The target is the recombination enhancement RecA-dependent nuclease: MRKDEKEHIEKVVSLGCIVCSGWGIQDSPAEAHHIGNGTMGKKASNFEVIPLCPAHHRLGGYGVAVHAGRKAFESAYGTERELLEIVLEKINE

The starting binder is a nanobody (VHH): QVQLVETGGGLVQPGGSLRLSCTASGFTFSKYGMNWVRQAPGKGLEWLSSIWPNGGIKLYADSVKGRFTISRDNAKNTLYLQMNSLQPDDTAVYFCAKAPEGIVRGSYDYWGQGTQVTVSS

This is the structural model for those sequences.
């Protein structure tokens, strides 16, 4: 992983879980979630990550964790692209 | 008893603006995601916008992005929709909708009765 990619991911994770923040839970410990990659065989970009706590990333079950069901997660909280836009705005403030 | 009351609808010319309000009672307003949904004559429900409990995140349907702005005042238990550049296709009944705990959209446990918006020359 390149130095600039590592620095970007560290910045993103330092925001805390983007979902929890909407309920006023600040600095909820986060993991990096790579959002869906582009077509044509491209790998997931290390610049296209959103910060999710373990519950919203992988542990929280259907409708809560993105890994338990992306469509249900996106229905409840916003698409991965919508959340990525918000994350990128926050780290560039 | 949960109650949501929309106001601010009316008749407006194309290109005009309106501000809708939704006053909430019977629950802790600041704990829940809130939404605007509309129903045009003879059509199904169309989700327009969501706002997270603390107001920090806002989502918009592509059809209204850049023209409509959702906001909330948690001290006044009121949800708002500022609608600019209105077109005839925006003619609909506009509903305020409350999400259940833990989500912001996609399922709604309480609705207002709606307010009519008519865009016509």
């Amino acid at each position: 992983m390149r130095k600039d990619e590592k620095e970007h991911i560290e910045k993103v994770v330092s925001l805390g879980c983007i979902v929890c923040s909407g309920w006023g839970i600040q600095d909820s410990p986060a993991e990096a979630h790579h959002i869906g990659n582009g077509t044509m065989g491209k790998k997931a970009s290390n610049f296209e990550v959103i910060p999710l706590c373990p519950a919203h990333h992988r542990l929280g079950g259907y409708g809560v964790a993105v890994h338990a069901g992306r469509k249900a997660f996106e229905s409840a909280y916003g698409t991965e692209r919508e959340l990525l836009e918000i994350v990128l705005e926050k780290i560039n403030e | 008893q949960v109650q949501l009351v929309e106001t601010g609808g009316g008749l407006v010319q194309p290109g005009g603006s309106l501000r809708l309000s939704c006053t909430a009672s019977g629950f802790t307003f600041s704990k829940y995601g809130m939404n605007w949904v509309r129903q045009a004559p003879g059509k199904g429900l169309e989700w327009l916008s969501s706002i997270w409990p603390n107001g920090g995140i806002k989502l918009y349907a592509d059809s209204v992005k850049g023209r409509f702005t959702i906001s909330r005042d948690n001290a006044k238990n009121t949800l708002y929709l500022q609608m600019n550049s209105l077109q005839p296709d925006d003619t609909a009944v506009y509903f305020c909708a409350k999400a259940p705990e833990g989500i912001v959209r996609g399922s709604y446990d309480y609705w207002g009765q709606g307010t009519q918006v008519t865009v016509s020359s």

The site is mostly helical. One side runs from target Ile18 to Trp23, and the other from Glu74 through Tyr77 and a short loop to Glu82 and Ile86. The nanobody's CDR2 spans both sides, using Trp52, Pro53, Asn54, Ile57 and Leu59, while CDR3 residues 102 to 105 lie along target Glu74 to Tyr77. Numbering is sequential along each chain and follows no antibody scheme.

All structures and outcomes here are computed rather than measured, and reflect how a structure prediction rates each variant's interface. Each variant is made from, and compared with, the best design so far, called the baseline.

## Variant 1: position 57

The CDR2 change p.Ile57Phe is predicted to impair binding. Binder Ile57 rests against target Ile18 and Ile86, a natural aliphatic match. The phenyl ring keeps both and also reaches target Ser21, Gly22 and Lys90, while binder Trp52 picks up target Leu83. These added contacts do not explain the loss, and Ile57 stays.

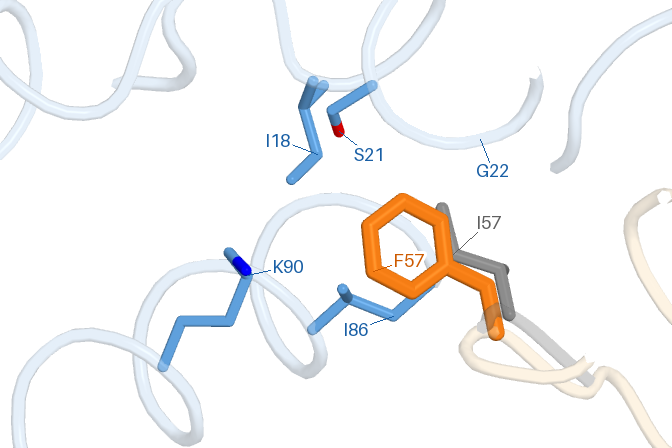
The p.Ile57Phe change, old side chain gray and new orange, with target Ile18, Ser21, Gly22, Ile86 and Lys90 in blue. These views use one predicted model apiece and draw its polar contacts as dashes; the text counts only contacts that most of the models share.

## Variant 2: position 104

In CDR3, p.Val104Thr is predicted to impair binding severely. Binder Val104 leans on target Tyr77 and makes a main-chain hydrogen bond with target Ala76. With threonine, the nanobody can no longer be placed reliably. The two side chains are nearly the same shape, so the likely cost is putting a hydroxyl where a methyl suits the aromatic surroundings.

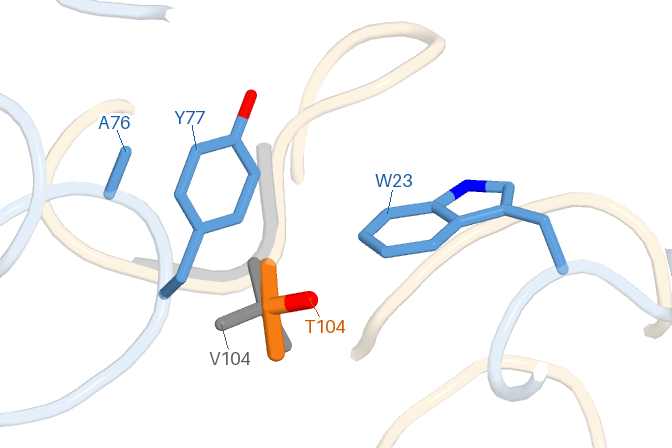
The p.Val104Thr change beside target Trp23, Ala76 and Tyr77.

## Variant 3: positions 52, 53 and 99

The combination p.Trp52Phe/p.Pro53Gly/p.Ala99Gly is predicted to impair binding. Binder Trp52 lies among target Val19, Gly22, Trp23 and Tyr77, and the smaller phenylalanine loses Val19. Binder Gly53 trades proline's contact with target Trp23 for a main-chain hydrogen bond to Gly22. Position 99 in CDR3 makes no lasting contact either way.

Binder Asn54 and Ile57 gain contacts with target Trp23 and Gly22, respectively, but binder Gly102 loses its backbone hydrogen bond to target Tyr77. The glycines may loosen the loops, though no single change can be blamed.

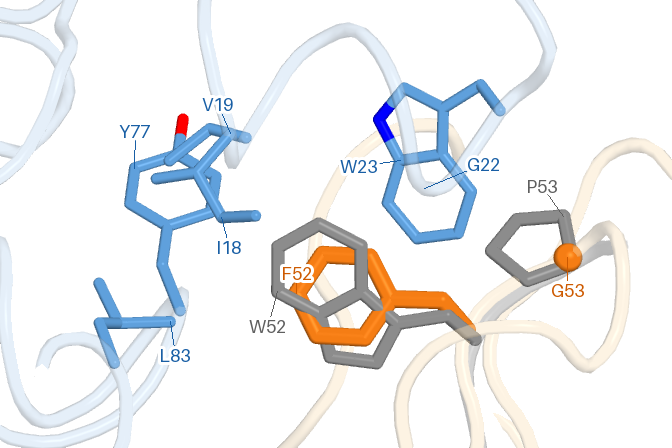
The p.Trp52Phe/p.Pro53Gly changes among target residues including Val19, Gly22, Trp23 and Tyr77.

## Variant 4: position 106

Adding a ring with p.Gly106Tyr is predicted to impair binding greatly. Binder Gly106 only grazes target Ser75, and the tyrosine variant has no dependable docking. This part of CDR3 may lack room for a large side chain, or may need glycine's backbone freedom. The starting design remains the baseline.

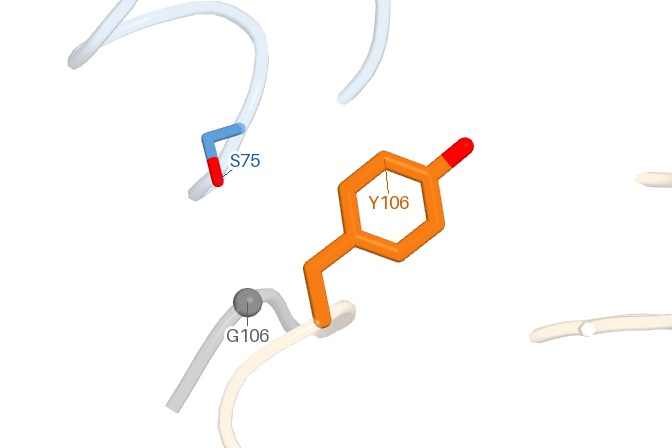
The p.Gly106Tyr change next to target Ser75.

## Variant 5: positions 31, 52 and 105

Spanning all three CDRs, p.Lys31Leu/p.Trp52Tyr/p.Arg105Tyr is predicted to improve binding. Binder residue 31 hydrogen-bonds to target Trp23 through its backbone, and leucine preserves this. Binder Tyr52 keeps the tryptophan's neighbours and adds a hydrogen bond to the backbone of target Tyr77.

Binder Arg105 hydrogen-bonds to the backbone of target Glu74, Ser75 and Ala76 and forms a salt bridge with Glu82. Of these links, tyrosine retains only the one to Glu74, lying instead along target Ser75 to Gly78. Binder Leu59 also gains target Gly78. The new bond from Tyr52 is a plausible source of the gain, but this variant does not isolate it. All three changes enter the baseline.

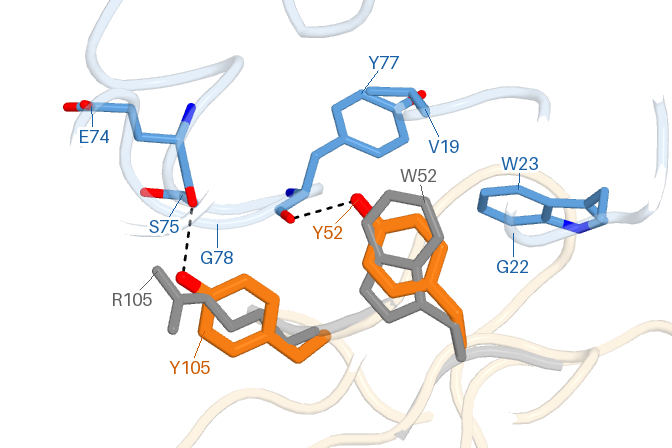
The p.Trp52Tyr/p.Arg105Tyr changes with target residues including Val19, Trp23, Glu74, Tyr77 and Gly78.

## Variant 6: position 57

On the new baseline, p.Ile57Phe is predicted to impair binding. The ring keeps isoleucine's contacts with target Ile18 and Ile86 and adds Gly22 and Lys90. Again a wider footprint brings no benefit, for reasons the contacts leave open, and the change is dropped.

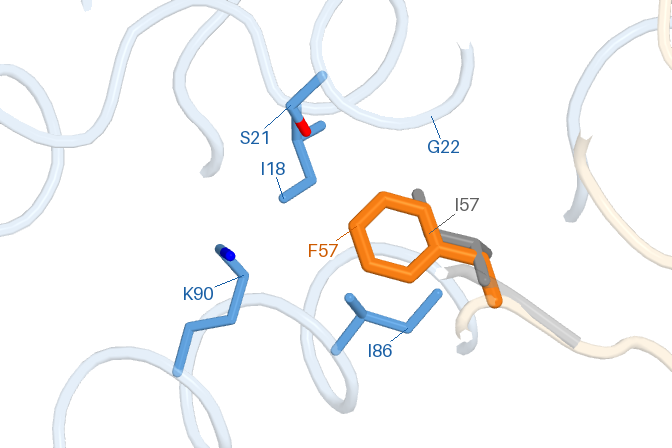
The p.Ile57Phe change amid target Ile18, Ser21, Gly22, Ile86 and Lys90.

## Variant 7: positions 52, 57 and 104

Taken together, p.Tyr52Phe/p.Ile57Gly/p.Val104Phe is predicted to impair binding sharply, and no convincing complex emerges. Binder residue 52 loses the hydroxyl that bonds to target Tyr77, and residue 57 loses the side chain covering target Ile18 and Ile86. Binder Val104, which in this baseline sits against target Trp23, becomes much bulkier. Any of these could contribute.

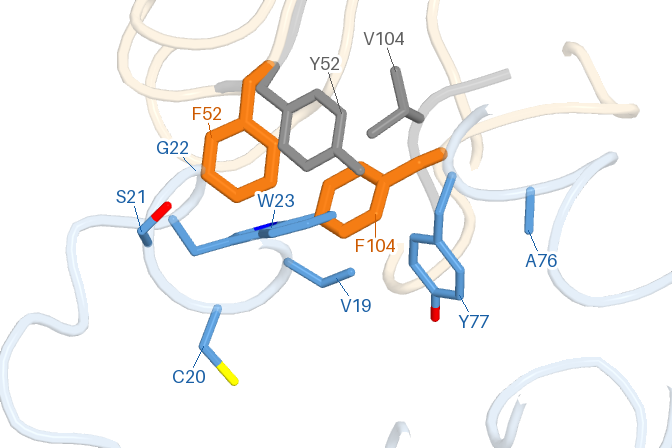
The p.Tyr52Phe/p.Val104Phe changes overlaid on the baseline pose, near target Val19, Trp23, Ala76 and Tyr77.

## Variant 8: position 52

By itself, p.Tyr52Phe is predicted to impair binding severely. Only the hydroxyl is removed, yet the nanobody's placement becomes uncertain. This suggests that the hydrogen bond to the backbone of target Tyr77 anchors a ring of this size among target Val19, Gly22 and Trp23.

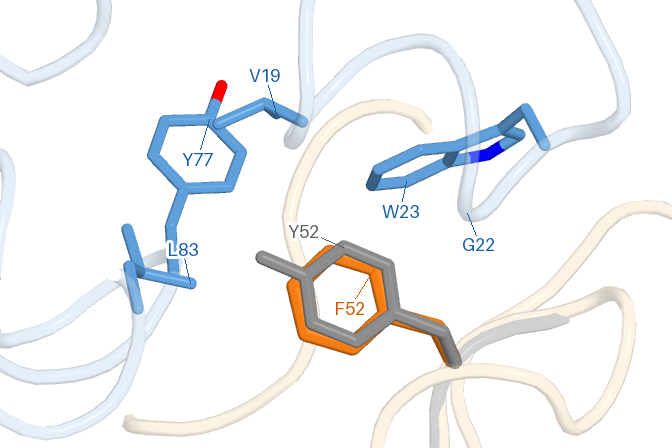
The p.Tyr52Phe change with target Val19, Gly22, Trp23, Tyr77 and Leu83.

## Variant 9: position 59

Further along CDR2, p.Leu59Met is predicted to impair binding by a wide margin. Binder Leu59 sits against target Gly78 and Glu82, whereas methionine yields no trustworthy arrangement. Both are hydrophobic, so leucine's branched, less flexible shape may be what matters. Variant 5 remains the baseline.

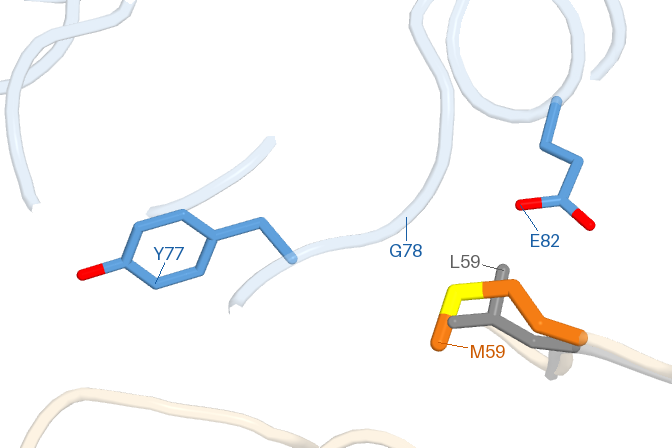
The p.Leu59Met change beside target Tyr77, Gly78 and Glu82.

## Variant 10: position 56

Adding a charge with p.Gly56Asp is predicted to improve binding. Binder Gly56 has no consistent partner, and the aspartate just brushes target Lys90. Opposite charges can attract without close packing, which may account for the gain, although the contact is thin evidence. Asp56 joins the baseline.

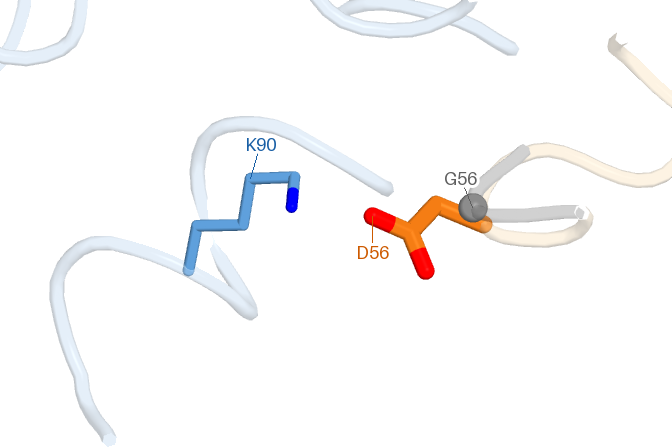
The p.Gly56Asp change with target Lys90.

## Variant 11: position 52

With Asp56 in place, p.Tyr52Phe is predicted to impair binding greatly. This time there is an interface to inspect. The ring still meets target Gly22, Trp23 and Tyr77, but loses Val19 and the hydrogen bond to the Tyr77 backbone. Binder Val104 also shifts from target Trp23 to Tyr77. This strengthens the case for the hydroxyl, and Tyr52 stays.

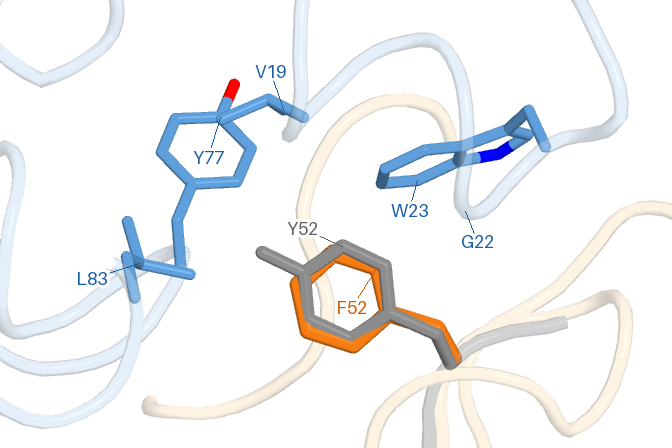
The p.Tyr52Phe change surrounded by target Val19, Gly22, Trp23, Tyr77 and Leu83.

## Variant 12: positions 31, 57 and 102

The set p.Leu31Asn/p.Ile57Val/p.Gly102Lys is predicted to impair binding heavily, leaving no well-defined complex. In the baseline, binder Leu31 and Gly102 use their backbones to hydrogen-bond with target Trp23 and Tyr77, respectively. Lysine might crowd the latter bond, and valine offers target Ile18 and Ile86 less surface, but these effects cannot be separated. None of the changes is kept.

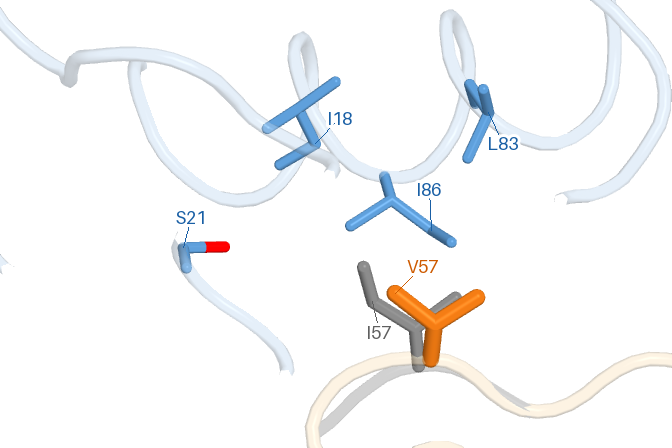
The p.Ile57Val change overlaid on the baseline pose, with target Ile18, Ser21, Leu83 and Ile86.

## Variant 13: positions 31, 57 and 105

The combination p.Leu31Lys/p.Ile57Phe/p.Tyr105Arg is predicted to improve binding greatly. Binder Lys31 keeps the backbone bond to target Trp23. Binder Arg105 recovers its salt bridge with target Glu82 and its bonds to the backbone of Ser75 and Ala76. Binder Phe57 extends beyond target Ile18 and Ile86 to Ser21, Gly22 and Lys90. Meanwhile, binder Ile103 and Val104 settle against target Tyr77, Val104 leaves target Trp23, and binder Tyr52 leaves target Val19.

Phenylalanine at 57 is unfavourable alone in variants 1 and 6, so either its new surroundings suit it or the other changes outweigh its cost. Having Tyr52 and Arg105 together for the first time may also matter. All three changes enter the baseline.

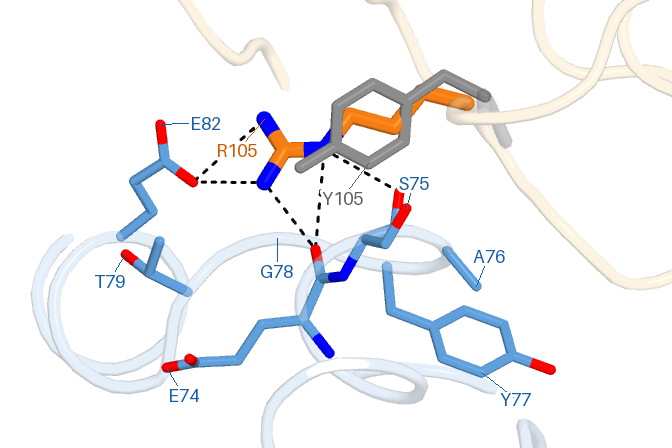
The p.Tyr105Arg change alongside target Glu74 to Thr79 and Glu82.

## Variant 14: positions 52, 53 and 54

Within CDR2, p.Tyr52Phe/p.Pro53Ser/p.Asn54Ser is predicted to impair binding strongly. Both serines hydrogen-bond to the backbone of target Gly22. However, binder residue 52 loses its bond to target Tyr77, residue 54 its bond to target Ser21, and Lys31 its bond to target Trp23. The new polar contacts apparently do not compensate. The missing hydroxyl could be enough to explain this, so the serines' own effect is unknown.

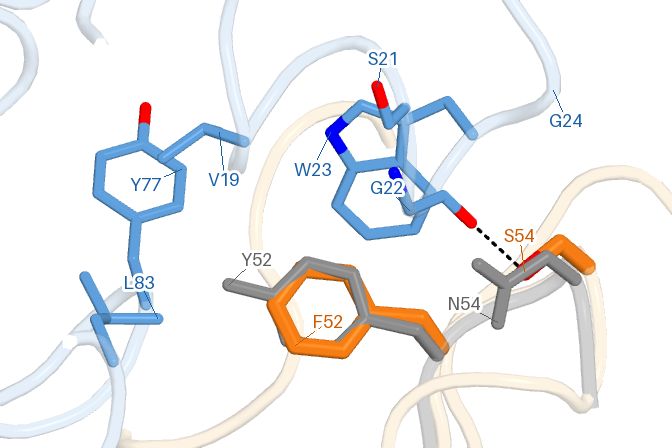
The p.Tyr52Phe/p.Asn54Ser changes with target residues including Ser21, Gly22, Trp23 and Tyr77.

## Variant 15: positions 31, 52 and 106

Applying p.Lys31Gln/p.Tyr52Thr/p.Gly106Gln is predicted to impair binding severely, and the docking becomes unreliable. Glutamine could in principle keep binder residue 31's backbone bond to target Trp23. Threonine, though, is probably too short to bridge target Trp23 and Tyr77 as tyrosine does, and replacing binder Gly106 near target Ser75 echoes variant 4. Their shares of the loss are unresolved.

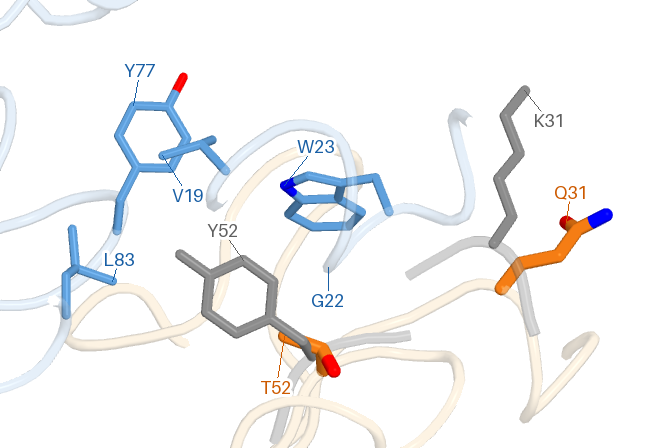
The p.Lys31Gln/p.Tyr52Thr changes with target Val19, Gly22, Trp23, Tyr77 and Leu83.

## Variant 16: positions 52, 53 and 105

The hydrophobic set p.Tyr52Ile/p.Pro53Met/p.Arg105Met is predicted to impair binding greatly, with no credible placement. It removes the binder's hydroxyl directed at target Tyr77, its proline against target Trp23, and its charge paired with target Glu82. Nonpolar side chains cannot replace those polar links, a likely cause though not an isolated one. The baseline stands.

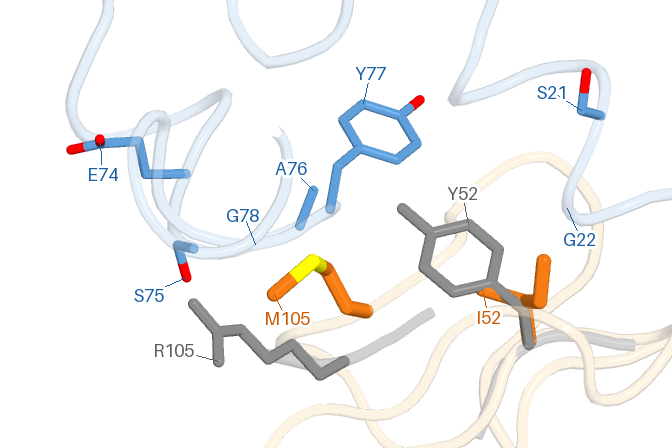
The p.Tyr52Ile/p.Arg105Met changes overlaid on the baseline pose, with target Ser21, Gly22 and Glu74 to Gly78.

## The resulting design

The best design is variant 13: QVQLVETGGGLVQPGGSLRLSCTASGFTFSKYGMNWVRQAPGKGLEWLSSIYPNGDFKLYADSVKGRFTISRDNAKNTLYLQMNSLQPDDTAVYFCAKAPEGIVRGSYDYWGQGTQVTVSS

It differs from the start by p.Trp52Tyr/p.Gly56Asp/p.Ile57Phe and is predicted to bind far better. Its confidently modelled interface also includes a salt bridge from binder framework Lys65 to target Glu85.

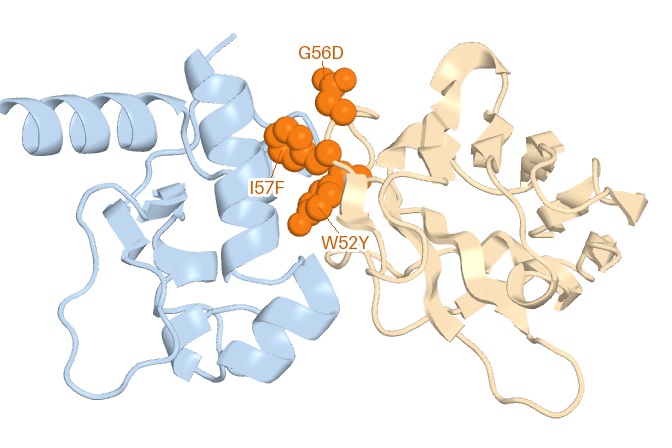
The whole final complex, target pale blue and binder pale orange, with side chains that differ from the start as orange spheres.

The predictions favor a binder that hydrogen-bonds to this target's exposed backbone while covering the hydrophobic side chains nearby. The clearest preference is tyrosine at binder position 52, with its ring against target Gly22 and Trp23 and its hydroxyl at the backbone of Tyr77. They also favor aspartate at 56 near target Lys90, leucine at 59, valine at 104 and glycine at 106.

The best combination has binder Arg105 paired with target Glu82 and a hydrophobic residue at 57 over target Ile18 and Ile86, although phenylalanine there succeeds only alongside other changes. Binder Lys31, Pro53, Asn54 and Gly102 also carry contacts, but are never changed alone.

The predictions argue against phenylalanine at 52, methionine at 59, threonine at 104 and bulk at 106. At this site, even conservative changes can be costly, and extra contacts alone do not ensure better predicted binding.